The target was a DUF465 domain-containing protein from Verrucomicrobiota.

Target sequence: MTAENFVDLIEEMVDVKLQQHVESHMKPTPEIAAILAEKKMTDGRRLKQIRAELIRALGEGEAPTRQLQSA

Starting binder sequence: DDEEDEAKILKMLEKVKKVFKKALKKEMKKLGPSDDKLEEAFAAKKSFKSLAKKVMKKVDDAPEDVAEFIKDLLEDVVEELVEAVAAAKAQ

The two are predicted to dock like this:
Amino acid sequence: MTAENFVDLIEEMVDVKLQQHVESHMKPTPEIAAILAEKKMTDGRRLKQIRAELIRALGEGEAPTRQLQSA
Amino acid sequence: DDEEDEAKILKMLEKVKKVFKKALKKEMKKLGPSDDKLEEAFAAKKSFKSLAKKVMKKVDDAPEDVAEFIKDLLEDVVEELVEAVAAAKAQ
Repeated sequence: MTAENFVDLIEEMVDVKLQQHVESHMKPTPEIAAILAEKKMTDGRRLKQIRAELIRALGEGEAPTRQLQSA
Repeated sequence: DDEEDEAKILKMLEKVKKVFKKALKKEMKKLGPSDDKLEEAFAAKKSFKSLAKKVMKKVDDAPEDVAEFIKDLLEDVVEELVEAVAAAKAQ
């Protein structure tokens, strides 16, 4: 895992959190509110994925013995 | 107007994102290829808080409500990063 890949994950996390914050300040019509609610749930799952990827990236990129693990 | 307020927040958040990304890349280049230094930097909650503090200083002239929103966002991101480093270290 490279430093740029790590930065990309953080950038995506920031983007998702930023969009959620902006959307929480909107006053949508009922139809748009349903779409935003579904997006909020999808974004929550995305943030969970990004967190998991960050953990993997930090663990894998920092452990040179990772390639020795079970060939 | 709701659209002007939203556009103002988005513009400021894009600025914060760019400053944060630039500061993060700079810190990672400073650490070099050593994964020990990378782990130490991210395990140290101080390093992440330093990045957030630097970003806040660059947007210090923003309206107070926008600055507080950005501060909350940055603190949330910093906490996520600190937790990710701690979890990776536990493996």

All structures and binding outcomes here came from computed models of the target with its binder, and none was measured.

The first design made the swaps I9->W + F20->L + L24->E, and the call was that predicted binding went down. All three lay in the binder's first helix. Neither this design nor the starting binder settled into a reliable position on the target, so contacts could not explain the drop. The starting binder remained the working design.

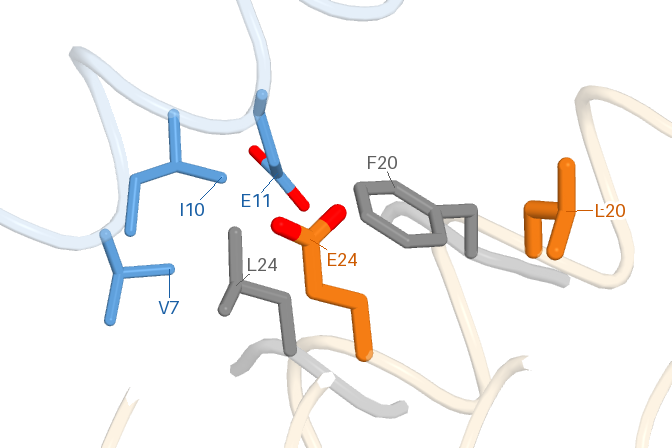
L24->E and F20->L near target V7, I10 and E11, with the old binder laid onto the new pose, old side chains in gray, new ones in orange and target residues in blue. Throughout, dashed lines are the polar contacts of just the one model drawn; the description keeps to bonds found in a majority of the models.

The modelled grip of the E83->Q variant neither tightened nor loosened. The swap removed a negative charge from the binder's third helix while preserving side-chain length. The binding position stayed uncertain, and the swap was not kept.

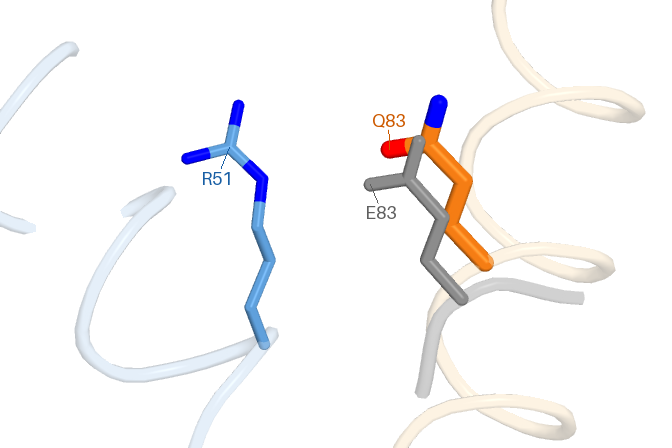
E83->Q shown with target R51.

The binder was next altered by L10->W + F42->W + V77->P, and its predicted grip was loosened. The first two helices each received a bulky tryptophan, and the third a proline, which tends to break helices. Strain on the fold was a possible cause, but there were no trustworthy contacts to check. The starting sequence stood.

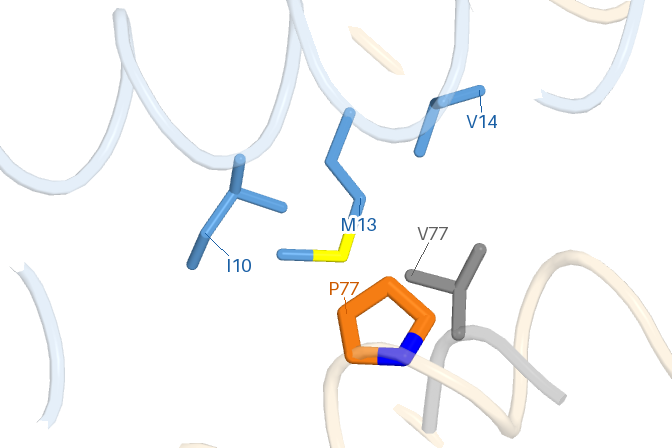
V77->P near target I10, M13 and V14, with the old binder laid onto the new pose.

The next change was E83->D, which left the computed hold neither tighter nor looser. This kept the charge and shortened the side chain, and it too was set aside. With the binder still lacking a defined position, the result said little about what this site preferred.

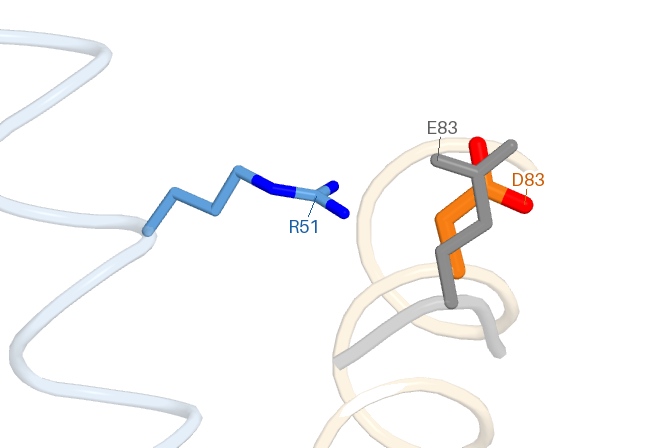
E83->D shown with target R51.

After E6->F + A84->I, predicted binding improved greatly, and a credible complex appeared for the first time. I84, in the binder's third helix, lay against target R51, L54 and I55. Isoleucine offers much more nonpolar surface than alanine, a plausible match for that leucine and isoleucine. The binder's new F6, in the first helix, made no consistent contact, though its contribution could not be separated out. Both swaps entered the working design.

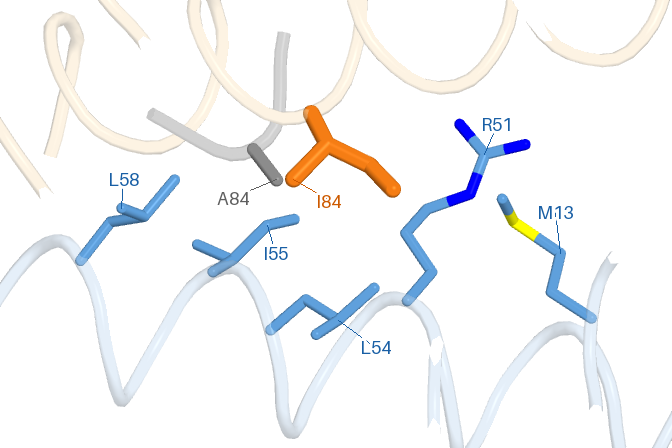
A84->I among target M13, R51, L54, I55 and L58.

A quick pass on K21->H + F42->I + A88->L suggested great harm to predicted binding. Binder K21 had rested against target E11, F42 in the second helix against target F6 and I10, and A88 in the third against target I55 and L58. After the swaps, the model could no longer place the binder reliably. A lost positive charge, a lost ring or crowding where alanine had fitted could each have been responsible. None was retained.

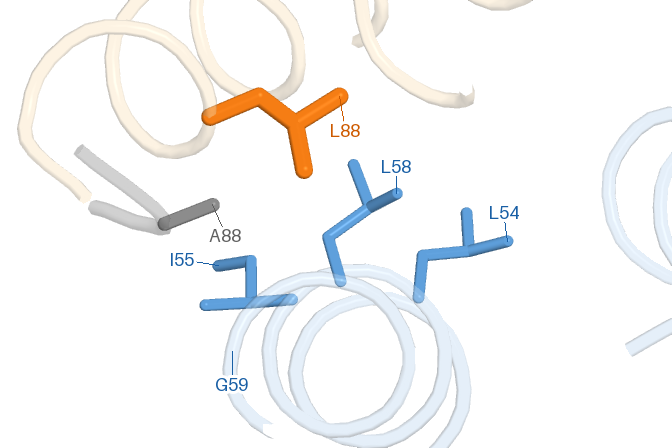
A88->L beside target L54, I55, L58 and G59.

For K17->E + F20->Y + F69->L + D76->V, the call was that computed binding fell steeply. Binder K17 had formed a salt bridge with target D15, and binder D76 one with target K17. Binder F20 had touched target V14, and F69 had met target H21 and H25. The swaps reversed one bridging charge and erased the other, which may explain why the complex lost its definition, although the ring changes could also have mattered. The working design stayed as it was.

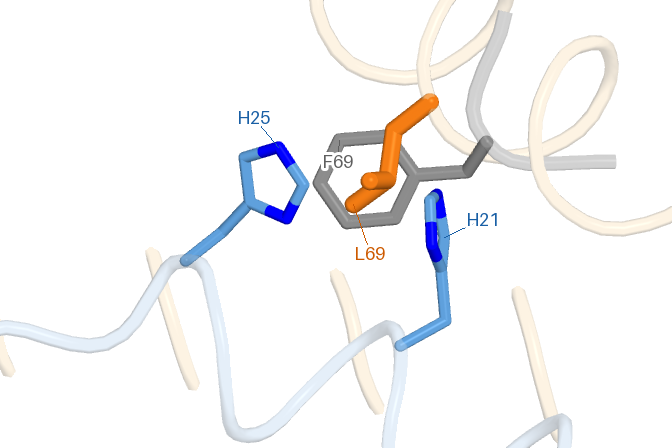
F69->L beside target H21 and H25.

The predicted grip of the M28->Y variant was about the same as before. In the binder's first helix, methionine had touched target V7, whereas tyrosine reached target A3, F6 and V7. Elsewhere, binder F6 picked up target V22. The broader contact brought no clear benefit, and the swap was left behind.

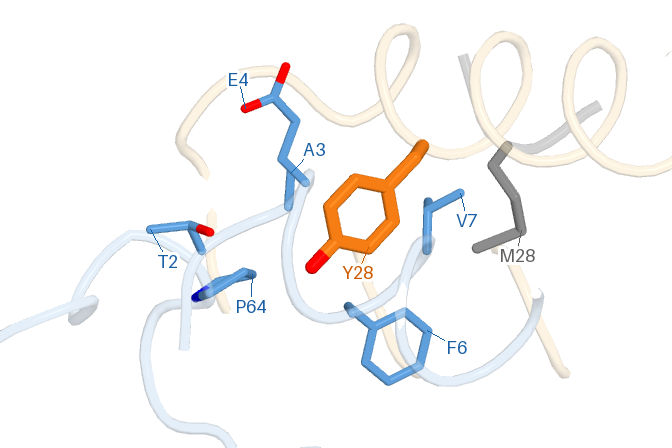
M28->Y with target T2, A3, E4, F6, V7 and P64.

The binder was then altered by L24->F + E40->L + F69->T + L73->F, and its modelled grip was tightened. Binder F24 added target V7 to the I10 contact that leucine had made. In the second helix, L40 met target A3 and F6, where glutamate had found no stable partner. In the third, T69 stayed against target H21 and H25 and gained a hydrogen bond to H25, while F73 extended leucine's contact with target K17 and L18 to include V14 and H21.

The binder also shifted. Its D2 formed a salt bridge with target K27, its F6 met V22 and its I9 met H25, while its L38 and F42 left target F6, and F42 also left I10. Fuller nonpolar coverage and the new polar links may have outweighed those losses, but no single swap could be credited. All four joined the working design.

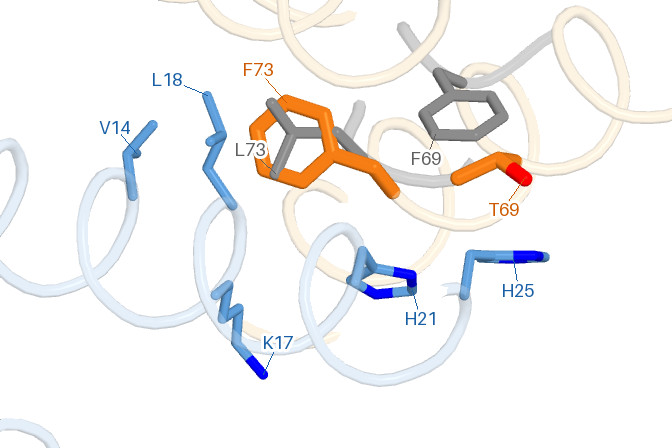
L73->F and F69->T along target V14, K17, L18, H21 and H25.

The change D72->E + F73->P + D76->T made the predicted hold far looser, leaving no dependable pose. Binder D72 had only grazed target H21, but F73 had covered a broad patch, and D76 had made a salt bridge with target K17 and a hydrogen bond to H21. Proline removed the ring and probably disturbed the third helix, while threonine could not supply the bridging charge. The swaps were discarded.

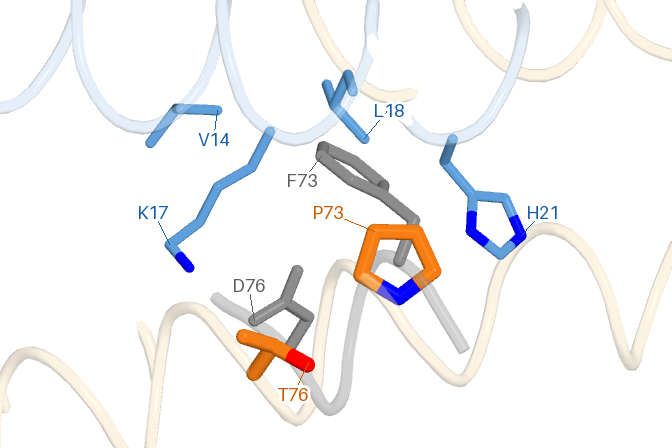
F73->P and D76->T with target V14, K17, L18 and H21.

Computed binding after I84->R deteriorated sharply. Binder I84 had been nestled against target L54, and with arginine there the binder had no reliable placement. This lone swap suggested that the site needed a nonpolar side chain, since a positive charge would suit neither the leucine nor nearby target R51. Isoleucine stayed.

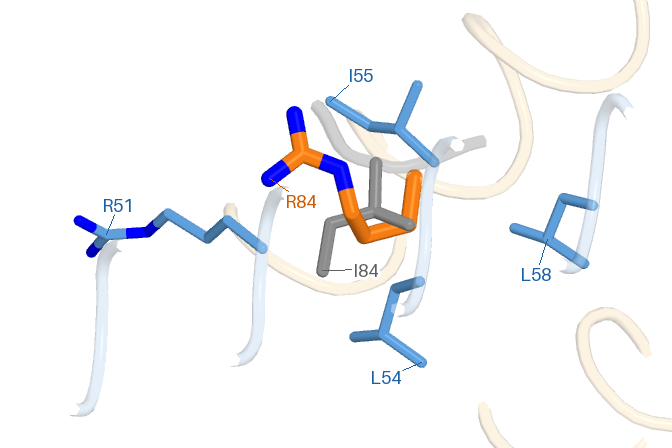
I84->R among target R51, L54, I55 and L58.

On a quick pass, I9->F + D35->E + T69->S seemed to hurt modelled binding. Binder F9 touched target H25 as isoleucine had, and loop position 35 had no lasting contact either way. S69 kept the hydrogen bond to H25 but, lacking threonine's methyl group, no longer reached target H21. Binder D2 also lost its bridge to target K27, and binder K37 and A41 parted from target F6. These scattered losses may together have caused the decline, and the design was dropped.

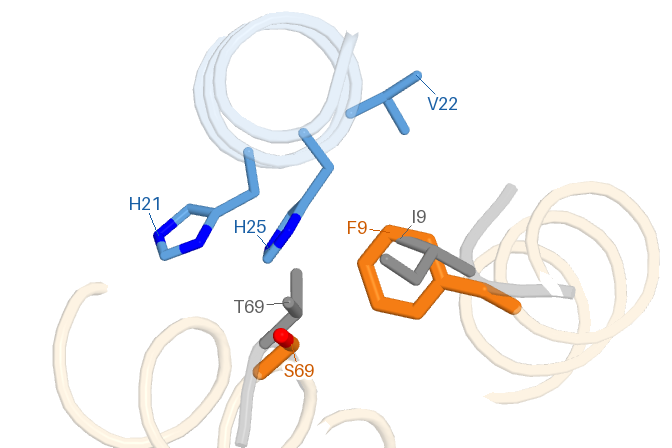
T69->S and I9->F near target H21, V22 and H25.

The call for S34->L + D72->W + F73->L was that predicted binding went far down. Loop position 34 still only brushed target A3, and binder W72 leaned more fully on target H21, but L73 gave up target V14 and H21. Binder V77, L81 and I84 gained contacts with target V14, I10 and R51 respectively, while binder D2, I9 and K37 lost theirs with K27, H25 and F6. Losing the ring at 73 was a plausible cause, though the bulky tryptophan next door could equally have unseated the binder. Nothing was carried forward.

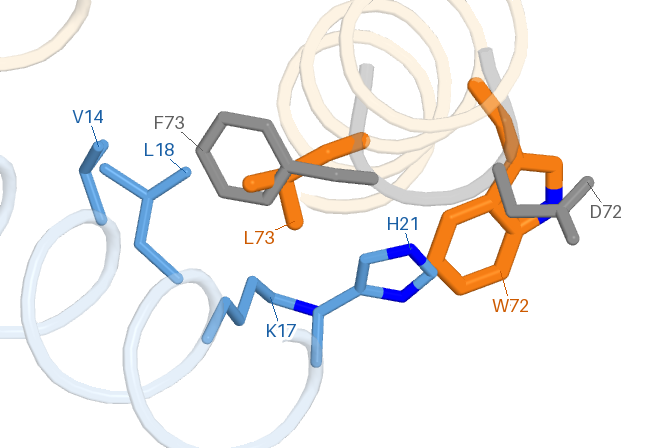
F73->L and D72->W with target V14, K17, L18 and H21.

The D35->R + F48->I + I84->L variant had a computed grip that neither tightened nor loosened. Binder position 35 stayed clear of the target, and position 48, in the second helix, lost a faint touch on target V14. L84 reached target I55 and L58 as well as L54. Leucine thus appeared to be an acceptable nonpolar substitute, but the working design was unchanged.

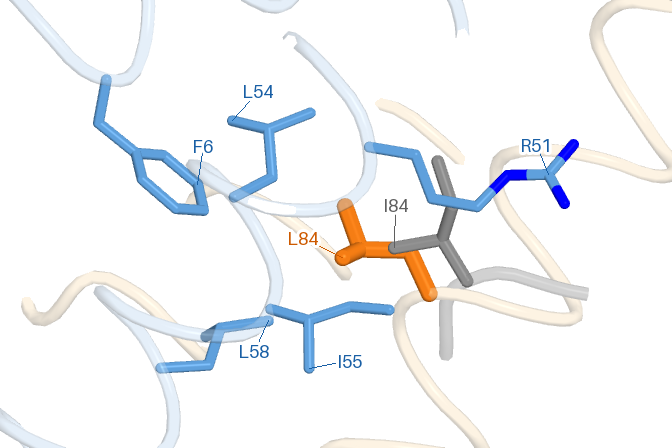
I84->L among target F6, R51, L54, I55 and L58.

The binder was altered by K37->L alone, and its predicted grip was tightened. Lysine, in the second helix, had hydrogen bonded to the backbone of target M1 and lain against M1, F6 and A57. Leucine gave up M1, kept F6 and A57, and added target A3, while binder A44 lost touch with target I10. An uncharged side chain apparently suited this nonpolar patch well enough to outweigh the lost hydrogen bond. L37 became part of the working design.

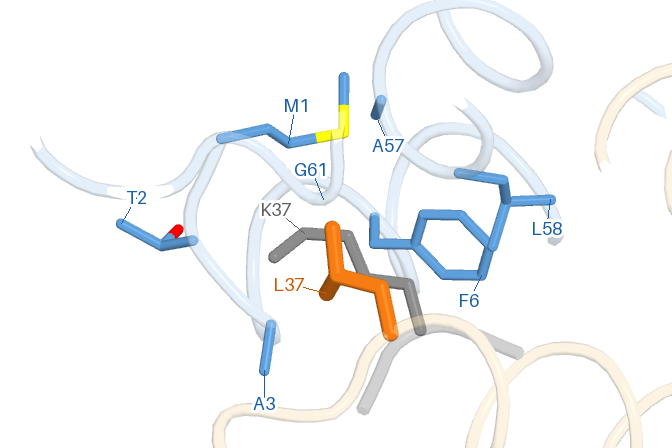
K37->L with target M1, T2, A3, F6, A57, L58 and G61.

With the change K17->Y + K21->R + E83->M + A87->L, the modelled hold was looser. Binder Y17 still lay against target D15 and L18 but could not form the salt bridge. R21 lost lysine's contact with target E11, M83 lost glutamate's bridge to target R51, and L87 touched target I55 just as alanine had. Binder F73 and V77 gained contact with target V14, and binder D2 slipped off K27. The missing charge pairs offered the likeliest explanation, and the swaps were rejected.

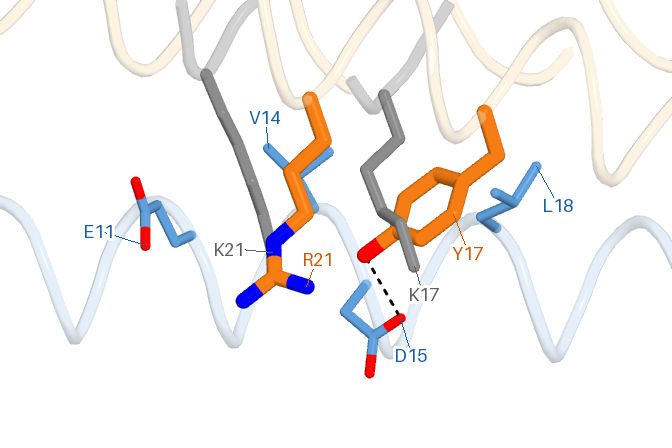
K17->Y and K21->R near target E11, V14, D15 and L18.

Predicted binding after K17->E deteriorated. The binder's glutamate touched target V14 as well as D15 and L18, but it put a negative charge next to D15, where lysine had formed a salt bridge. Made alone, the swap pointed to charge mattering more here than added contact, consistent with the earlier designs that replaced this lysine. Binder K17 was retained.

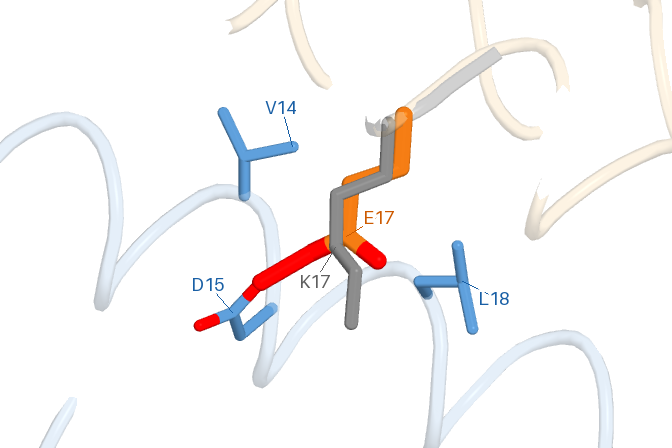
K17->E beside target V14, D15 and L18.

A quick pass on F24->L + K25->R + M28->L, all in the first helix, suggested that they helped computed binding. Binder position 24 returned to its original leucine and still covered target V7 and I10. Where K25 had scarcely reached target E11, R25 formed salt bridges with D8 and E11 and lay against V7. L28 added target A3 and E4 to methionine's V7 contact, while binder D2 lost some packing against target K27. Arginine's broad charged tip plausibly suited the neighbouring acids, though its effect was not isolated. All three swaps were kept.

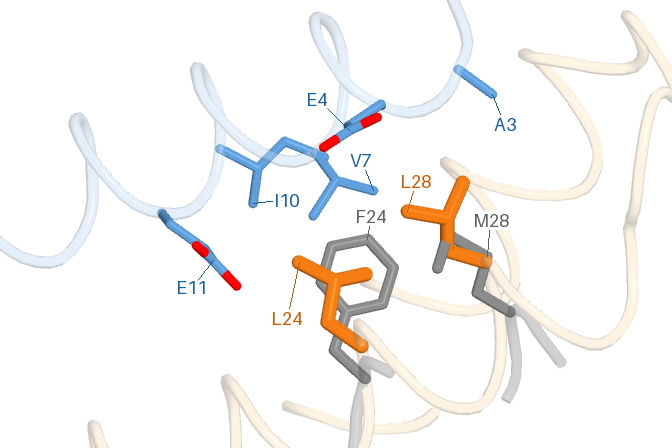
F24->L and M28->L along target A3, E4, V7, I10 and E11.

That design was the best overall, with a confidently modelled interface and far better predicted binding than the start. It carried E6->F + K25->R + M28->L + K37->L + E40->L + F69->T + L73->F + A84->I.

Final binder sequence: DDEEDFAKILKMLEKVKKVFKKALRKELKKLGPSDDLLELAFAAKKSFKSLAKKVMKKVDDAPEDVAETIKDFLEDVVEELVEIVAAAKAQ

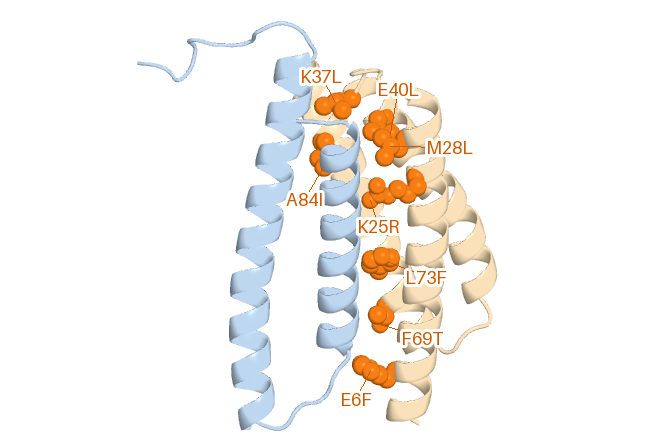
The whole final complex, with the target pale blue, the binder pale orange and side chains that differ from the start as orange spheres.

For this target, the predictions favored nonpolar coverage flanked by matched charges. Leucines at binder positions 24, 28, 37 and 40 covered the patch around target A3, F6, V7 and I10, with the clearest evidence at 37. Binder 84 called for a nonpolar residue, isoleucine or leucine, against target L54. The best designs also had phenylalanine at 73 against target K17, L18 and H21, and threonine at 69 hydrogen bonded to H25, although neither was tested alone.

Positive side chains at binder 17, 21 and 25 matched target D8, E11 and D15, while acidic ones at binder 76, 80 and 83 paired with target K17 and R51. The predictions argued most directly against arginine at binder 84 and glutamate at 17. Designs that put proline in the third helix or removed the acid at 76 also fared poorly, always alongside other swaps. Extra contact alone, as with tyrosine at 28, was not enough to improve predicted binding.